Changes at the helical interface of a minibinder for a hemerythrin family protein

The most distinctive residue of this site is the target's R102, a positive charge set among the hydrophobic side chains V101, V104, V105 and L106. A binder must cover the greasy surface and also answer the charge. The target is a hemerythrin family protein from Bacillota bacterium, and the sequence below may be one domain of it.

Target sequence: MVMQWRDDLATGVELIDSQHQELIARVNRLLTACHEGRGKAEVADIVDFLGHYVVTHFRDEEELQRSVAYPEYDAHKTMHEKFLADYNQLKGQLETEGATVRLVVLVNKVVVDWLVHHISRVDKAFAAYYREQTSNKR

The binder is an 86-residue helical minibinder. In the starting design, I29 and I33 on helix 2 and I42 and L45 on helix 3 supply most of the nonpolar contact. D46 forms a salt bridge with the target's R102, K38 with its D113, and D39 with its K109. At the binder's C-terminus, D86 reaches the target's loop around G39 and K40.

Starting design: SEKIIEKLEKLLEEAVEELKKIGFEKEGIAKIIESGKKDEAIEILDKLDNVRKEAKDLLKKEDDPENKKRIEKIIEKIKKTLDKMD

In silico complex, binder last:
């Protein structure tokens, strides 16, 4: 497994925390499939999942960030926008060429590495900020 | 023609050798993911896909039975190589 959920990733907001846990679970499912020789069989499922899930998640997360005037909101939103552009190119390749070995490697580079880094570092920083802001409002 | 077939055979052999050099010979995609050589792998896989596409186009035009067998072997070798990687 590439990543496990940890308590220091938690914002304390059930919606956001459950969305991160689901993203982590889907990343781990693909990685397990790759280790078991089933990467081609599973890659279309994660690409389809992301087409419905990340837009909703990014919207919900950005709303939470605005609610506490998160200083890094603009940079964070820009990262989300770049990921969506990369995802759309990746989805186009799936639609034109199908689930190939090349696509499995590309999804691991563009989606998996990005999500692991983004959640474990960028979203973690926001979670810490959010917890401090809400605990200070006793 | 036989010149094009020979070129495709050479490109295939080079791409397979490149895959072996970045560590695919034992563990395939799992090795790429763990080694951080995804960019190199994608470039090599693009080469294989281009050879496969060109071989399939050539097969449609080829009339000679011996040349058809060579082209089909190219396509089959690529398929087997990619199946091992998954």
């Amino acid at each position: 497994m590439v990543m496990q959920w940890r308590d220091d990733l938690a914002t304390g907001v059930e919606l956001i925390d459950s969305q991160h846990q689901e993203l982590i679970a889907r990343v781990n499912r693909l990685l397990t499939a790759c280790h078991e020789g089933r990467g081609k069989a599973e890659v279309a499922d994660i690409v389809d999942f992301l087409g419905h899930y990340v837009v909703t998640h990014f919207r919900d997360e950005e709303e939470l960030q605005r609610s506490v005037a998160y200083p890094e909101y603009d940079a964070h939103k820009t990262m989300h926008e770049k990921f969506l552009a990369d995802y759309n190119q990746l989805k186009g390749q799936l639609e034109t060429e199908g689930a190939t070995v090349r696509l499995v490697v590309l999804v691991n580079k563009v989606v998996v590495d990005w999500l692991v880094h983004h959640i474990s570092r960028v979203d973690k920083a926001f979670a810490a900020y959010y917890r401090e802001q809400t605990s200070n409002k006793r | 023609s036989e010149k094009i077939i020979e070129k495709l055979e050479k490109l295939l052999e080079e791409a397979v050798e490149e895959l072996k050099k970045i560590g695919f010979e034992k563990e395939g995609i799992a090795k790429i993911i763990e080694s951080g050589k995804k960019d190199e792998a994608i470039e090599i896989l693009d080469k294989l896909d281009n050879v496969r596409k060109e071989a399939k186009d050539l097969l449609k035009k080829e009339d000679d039975p011996e040349n058809k067998k060579r082209i089909e072997k190219i396509i089959e070798k690529i398929k087997k190589t990619l199946d091992k990687m998954d």

Structures and outcomes alike are computed, not measured: each shift in predicted binding is a structure prediction model's own rating of that variant's interface. Each trial is compared with the running best, which at first is the starting design.

1. The first trial makes the change D86Q at the binder's C-terminal residue. The aspartate's side chain hydrogen-bonds to the backbone of the target's G39 and K40 and packs against both. The variant scores level with the running best in predicted binding, so the starting design is kept. Q86 now packs on the target's G37 instead. Glutamine is polar but uncharged, and one set of loop contacts may simply replace another of similar worth.

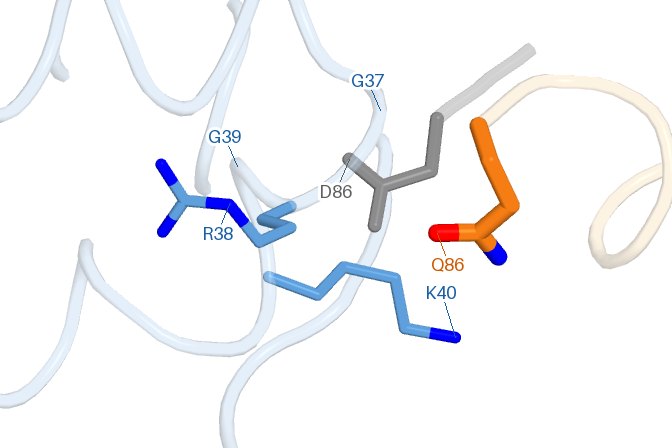
Close-up of D86Q, with the old side chain in gray, the new one in orange and the target's G37, R38, G39 and K40 in blue. Dashes in these pictures mark polar contacts in a single prediction; the discussion ignores those that don't recur across predictions.

2. The change is K53R, on helix 3, where the lysine forms a salt bridge with the target's E97. Predicted binding is again about equal to that of the running best, and the change is not carried forward. R53 makes no lasting contact with the target in this model. Both side chains are positive, so the lost salt bridge reflects the modelled pose more than any mismatch of charge, and its loss shows no clear cost.

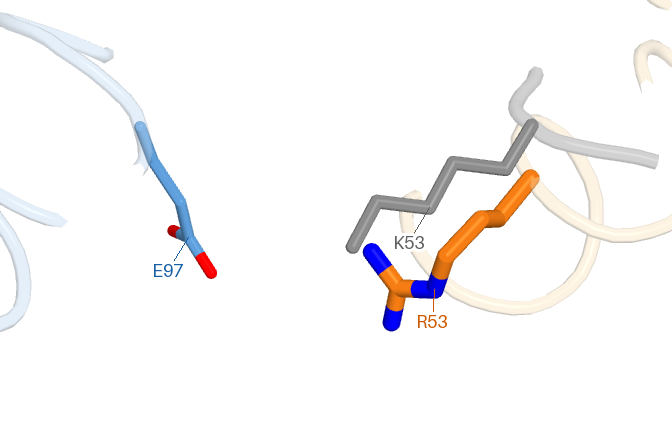
Close-up of K53R, with the target's E97.

3. This trial joins three changes, E27M + E66D + L82E. E27, in a loop, and E66, on helix 4, have no steady contact with the target, while L82, also on helix 4, only grazes its V101. The variant scores above the running best and replaces it. E82 packs on V101 and forms a salt bridge with the target's K40, and the binder's D49 gains one with R102, though D86 loses its hydrogen bond to the backbone of K40. The new opposite-charge pairs plausibly help, but the three changes came together and their shares cannot be separated.

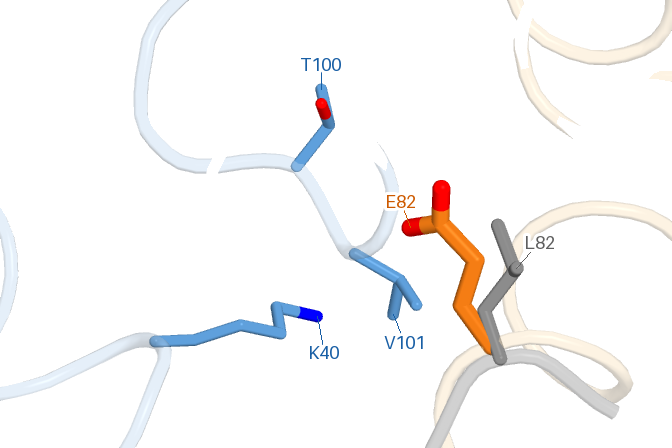
Close-up of L82E, with the target's K40, T100 and V101.

4. The changes are I29R + I42F + L45K, all in the nonpolar center of the interface. I29 packs on the target's C34, V101 and V104; I42 on V105, L106 and K109; L45 on V101 and R102. The variant scores far below the running best, which stands. The model gives no trustworthy placement for it, so no new contacts can be read. Two positive charges in place of nonpolar side chains, one of them near R102, are a likely burden, though the trial does not isolate any one change.

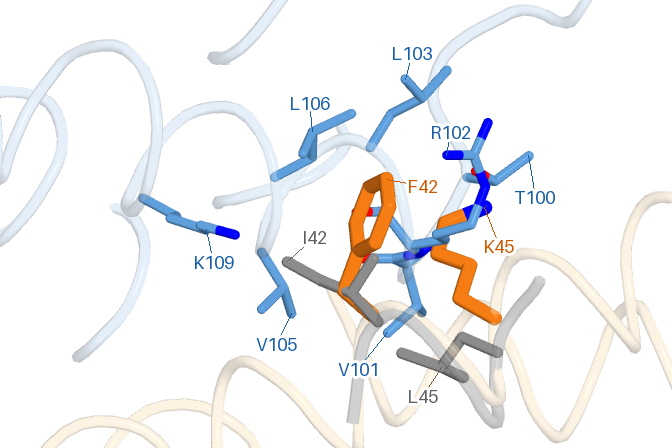
Close-up of I42F and L45K, laid onto the earlier design's pose, with the target's T100, V101, R102, L103, V105, L106 and K109.

5. K53R is tried again, now in the background that carries M27, D66 and E82. Here K53 has no steady contact with the target. This time the variant scores above the running best, and R53 is kept. The arginine forms a salt bridge with the target's E97. Opposite charge suits this spot, and the difference from the earlier attempt suggests that the benefit depends on the surrounding design.

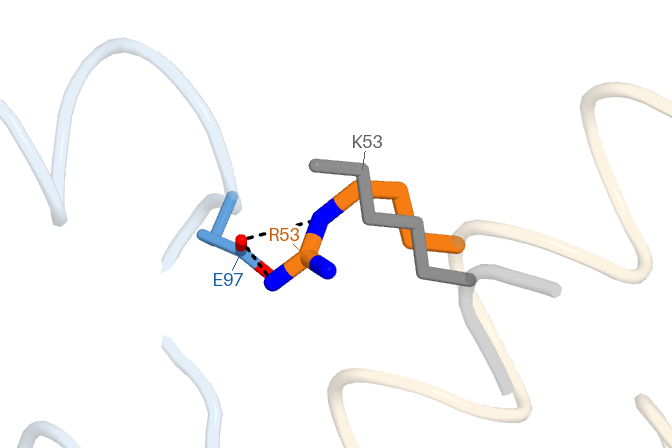
Close-up of K53R in the later background, with the target's E97.

6. D86Q also returns. In the current design the D86 side chain hydrogen-bonds to the backbone of the target's G39 and packs on K40. The variant scores above the running best, and Q86 is carried forward. It packs on the target's G37 and K40, while the neighboring D83 of the binder loses a salt bridge with K40. The gain comes despite that loss, so a neutral polar side chain appears to suit this loop at least as well as a charged one.

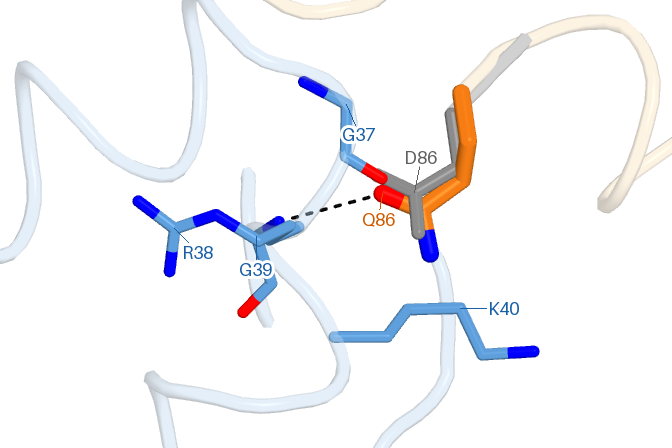
Close-up of D86Q in the later background, with the target's G37, R38, G39 and K40.

7. The changes are I22E + G36D, on helix 1 and in the loop between helices 2 and 3. Neither I22 nor G36 has a steady contact with the target. The pair scores above the running best and is adopted. E22 and D36 do not touch the target either, and I42 even loses its packing on K109. The contacts do not explain the gain, nor do they show which change matters.

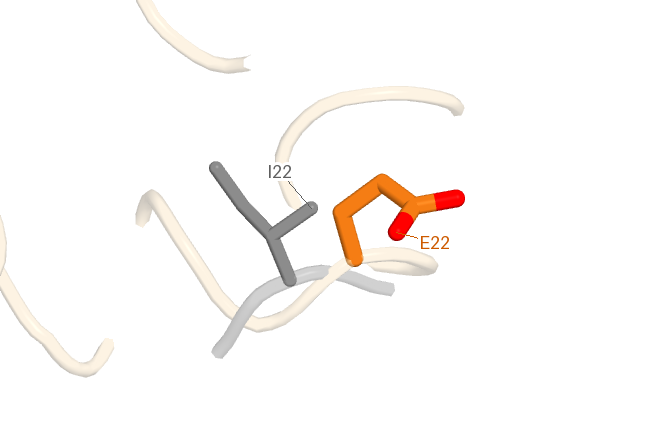
Close-up of I22E, where no target residue is close enough to be drawn.

8. R52T alters a helix 3 residue that makes only marginal contact with the target's T100. The variant scores about the same as the running best, and R52 stays. T52 has no steady contact with the target. Losing so slight a contact would be expected to matter little.

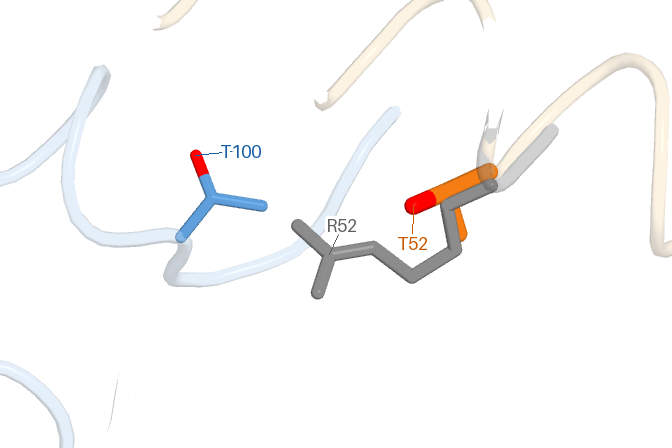
Close-up of R52T, with the target's T100.

9. D49H replaces a helix 3 aspartate that hydrogen-bonds to the target's T100, packs on T100 and R102, and forms a salt bridge with R102. It scores below the running best, and D49 is retained. H49 packs on R102 and E97 and hydrogen-bonds to E97, but the salt bridge is gone. The likely reason is the loss of a negative charge facing the arginine.

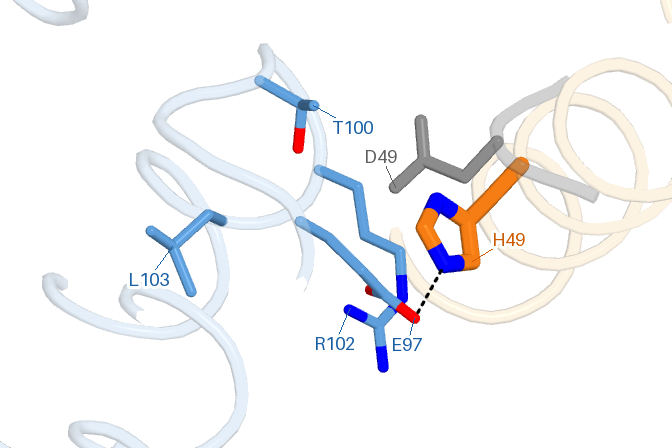
Close-up of D49H, with the target's E97, T100, R102 and L103.

10. The changes are I42F + Q86Y. I42 packs on the target's R102, V105 and L106; Q86 packs on G37 and K40, and its side chain hydrogen-bonds to the backbone of K40. The variant scores far below the running best and is dropped. F42 loses V105, and Y86 packs on K40 and V101 without the hydrogen bond. K38, D39 and E82 of the binder each lose a contact as well. Two bulkier aromatic side chains may fit poorly here, but the trial cannot say which does the harm.

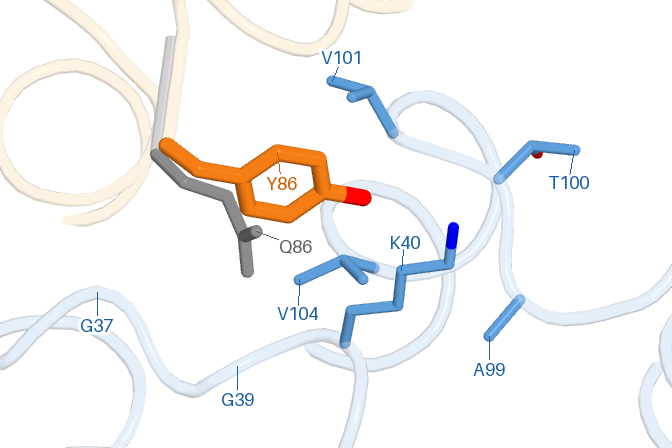
Close-up of Q86Y, with the target's G37, G39, K40, A99, T100, V101 and V104.

11. I32L + I33M reshapes helix 2. I32 packs on the target's V105, and I33 on C34 and N108. The pair scores below the running best, so both isoleucines remain. L32 contacts V105 only weakly, whereas M33 reaches L31, C34, H35 and N108. More contacts at one position therefore do not rescue the pair; the weakened packing on V105 may contribute.

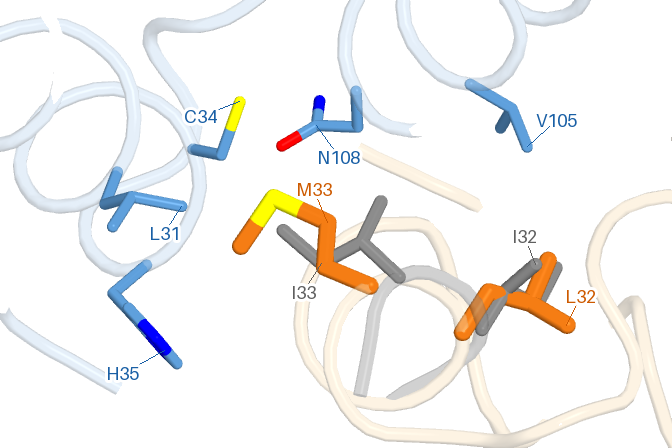
Close-up of I33M and I32L, with the target's L31, C34, H35, V105 and N108.

12. The changes are I32V + L45N + R53E. I32 packs on the target's V105, L45 packs on V101 and R102, and R53 forms a salt bridge with E97. The variant scores far below the running best, which is unchanged. Its modelled placement is too uncertain for contacts to be read. A negative charge at 53 would face the negative E97, and asparagine is a polar substitute for leucine; either could hurt, but neither is tested alone.

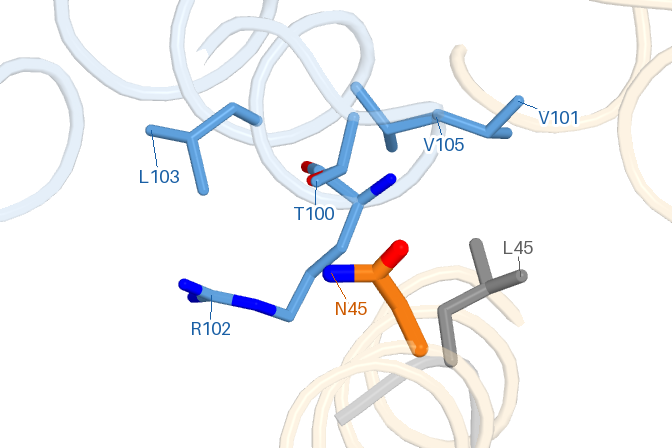
Close-up of L45N, laid onto the earlier design's pose, with the target's T100, V101, R102, L103 and V105.

13. I42L is a single change at the helix 3 residue that packs on the target's R102, V105 and L106. It scores on a par with the running best, and I42 is kept. L42 packs on the same three residues, although D39 loses its packing on K109. Leucine and isoleucine are alike in size and polarity, which probably explains the small effect.

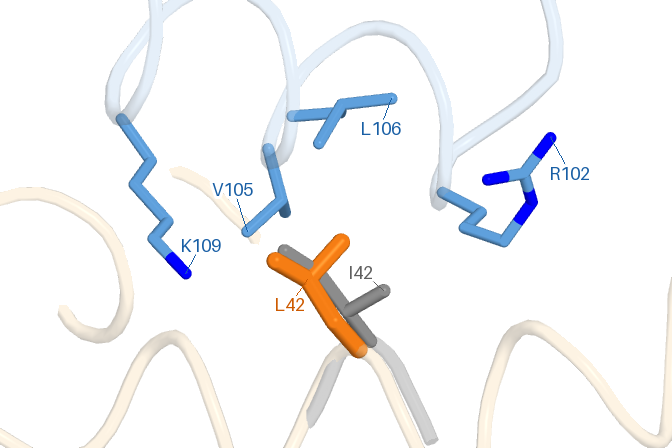
Close-up of I42L, with the target's R102, V105, L106 and K109.

14. The changes are E82R + Q86D. E82 forms a salt bridge with the target's K40, packs on V101, and hydrogen-bonds through its side chain to the backbone of V101. Q86 packs on G37 and K40 and hydrogen-bonds to the backbone of K40. The variant scores below the running best and is set aside. R82 packs on T100 and V101, while D86 forms a salt bridge with K40 but loses G37. D49 also loses its contacts with T100. Reversing the charge at 82, near the positive K40, is a plausible cause that D86 does not offset.

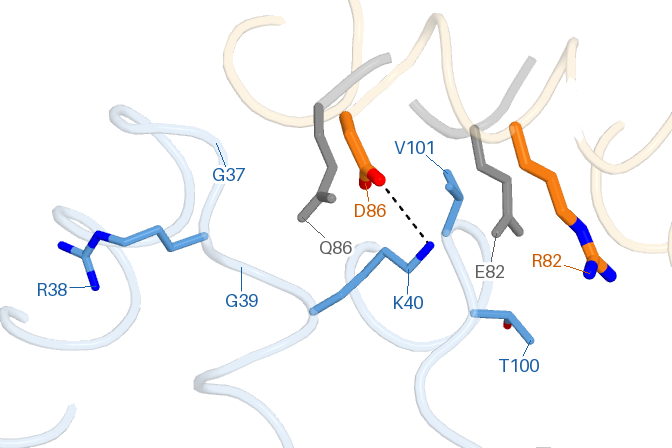
Close-up of Q86D and E82R, with the target's G37, R38, G39, K40, T100 and V101.

15. E82L + Q86E alters the same two positions, whose contacts in the running best are those just described. Predicted binding is about the same, and the running best stands. L82 keeps its packing on V101 but gives up the salt bridge with K40. E86 packs on G37 and K40, and its side chain hydrogen-bonds to the backbone of G39 and K40. The added loop contact may compensate for what is lost at 82, including M85's packing on V101.

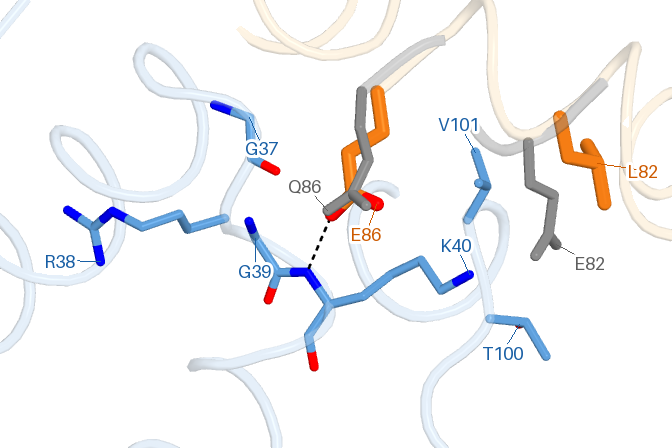
Close-up of Q86E and E82L, with the target's G37, R38, G39, K40, T100 and V101.

16. The changes are I29F + I42T + D49L. I29 packs on the target's C34, V101 and V104; I42 on R102, V105 and L106; D49 packs on T100 and R102, with a hydrogen bond to T100 and a salt bridge with R102. The variant scores far below the running best and is rejected. No dependable pose emerges, so its contacts stay unknown. Leucine at 49 cannot pair with R102's charge, and that may be part of the loss, but the three changes are not separated.

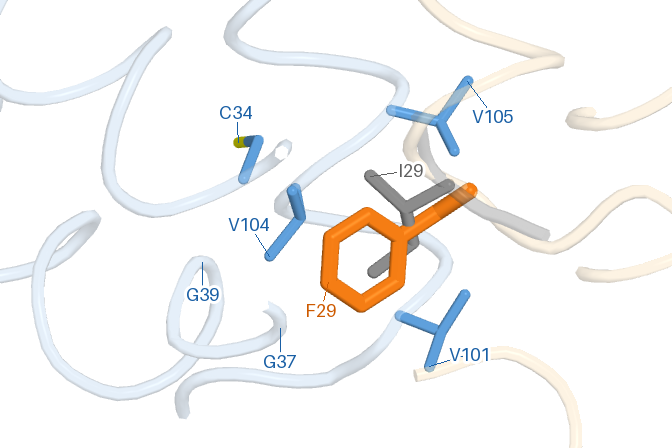
Close-up of I29F, with the target's C34, G37, G39, V101, V104 and V105.

The overall best is the design reached with I22E + G36D. It also carries E27M, E66D, L82E, K53R and D86Q, and it scores far above the starting design in predicted binding, with a confidently modelled interface.

Final design: SEKIIEKLEKLLEEAVEELKKEGFEKMGIAKIIESDKKDEAIEILDKLDNVRREAKDLLKKEDDPDNKKRIEKIIEKIKKTEDKMQ

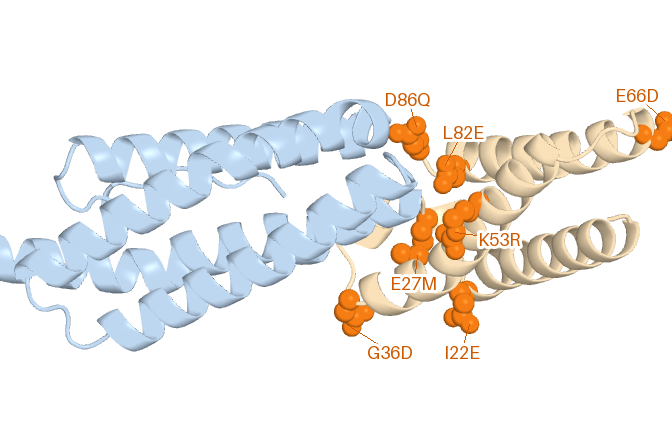
The whole final complex, with the target in pale blue, the binder in pale orange and the side chains that differ from the start as orange spheres.

What this target wants from a binder, so far as the predictions show, is a nonpolar center ringed by matched charges. I29, I32, I33, I42 and L45 cover the target's C34, V101, V104, V105 and L106 and the flank of R102. The predictions favor aliphatic side chains there. Leucine serves about as well as isoleucine at 42, but the sets of changes that brought charged, polar or aromatic residues into this center all score far lower, with the individual blame unresolved.

Around that center, the predictions favor a negative charge at 49 facing R102, since histidine alone scores lower there. D46 also pairs with R102, K38 with D113 and D39 with K109, but these three were never varied. A positive residue at 53 suits E97, with arginine better than lysine only in the later background. At 82, glutamate can pair with K40; leucine is tolerated alongside Q86E, while arginine is best avoided, though it was tested only with Q86D. At 86, the predictions favor a modest polar side chain that can reach the G37 to K40 loop: glutamine does well, glutamate looks acceptable, and tyrosine is doubtful. Finally, the gain from I22E + G36D is a reminder that residues away from the target can matter for reasons the contacts do not reveal.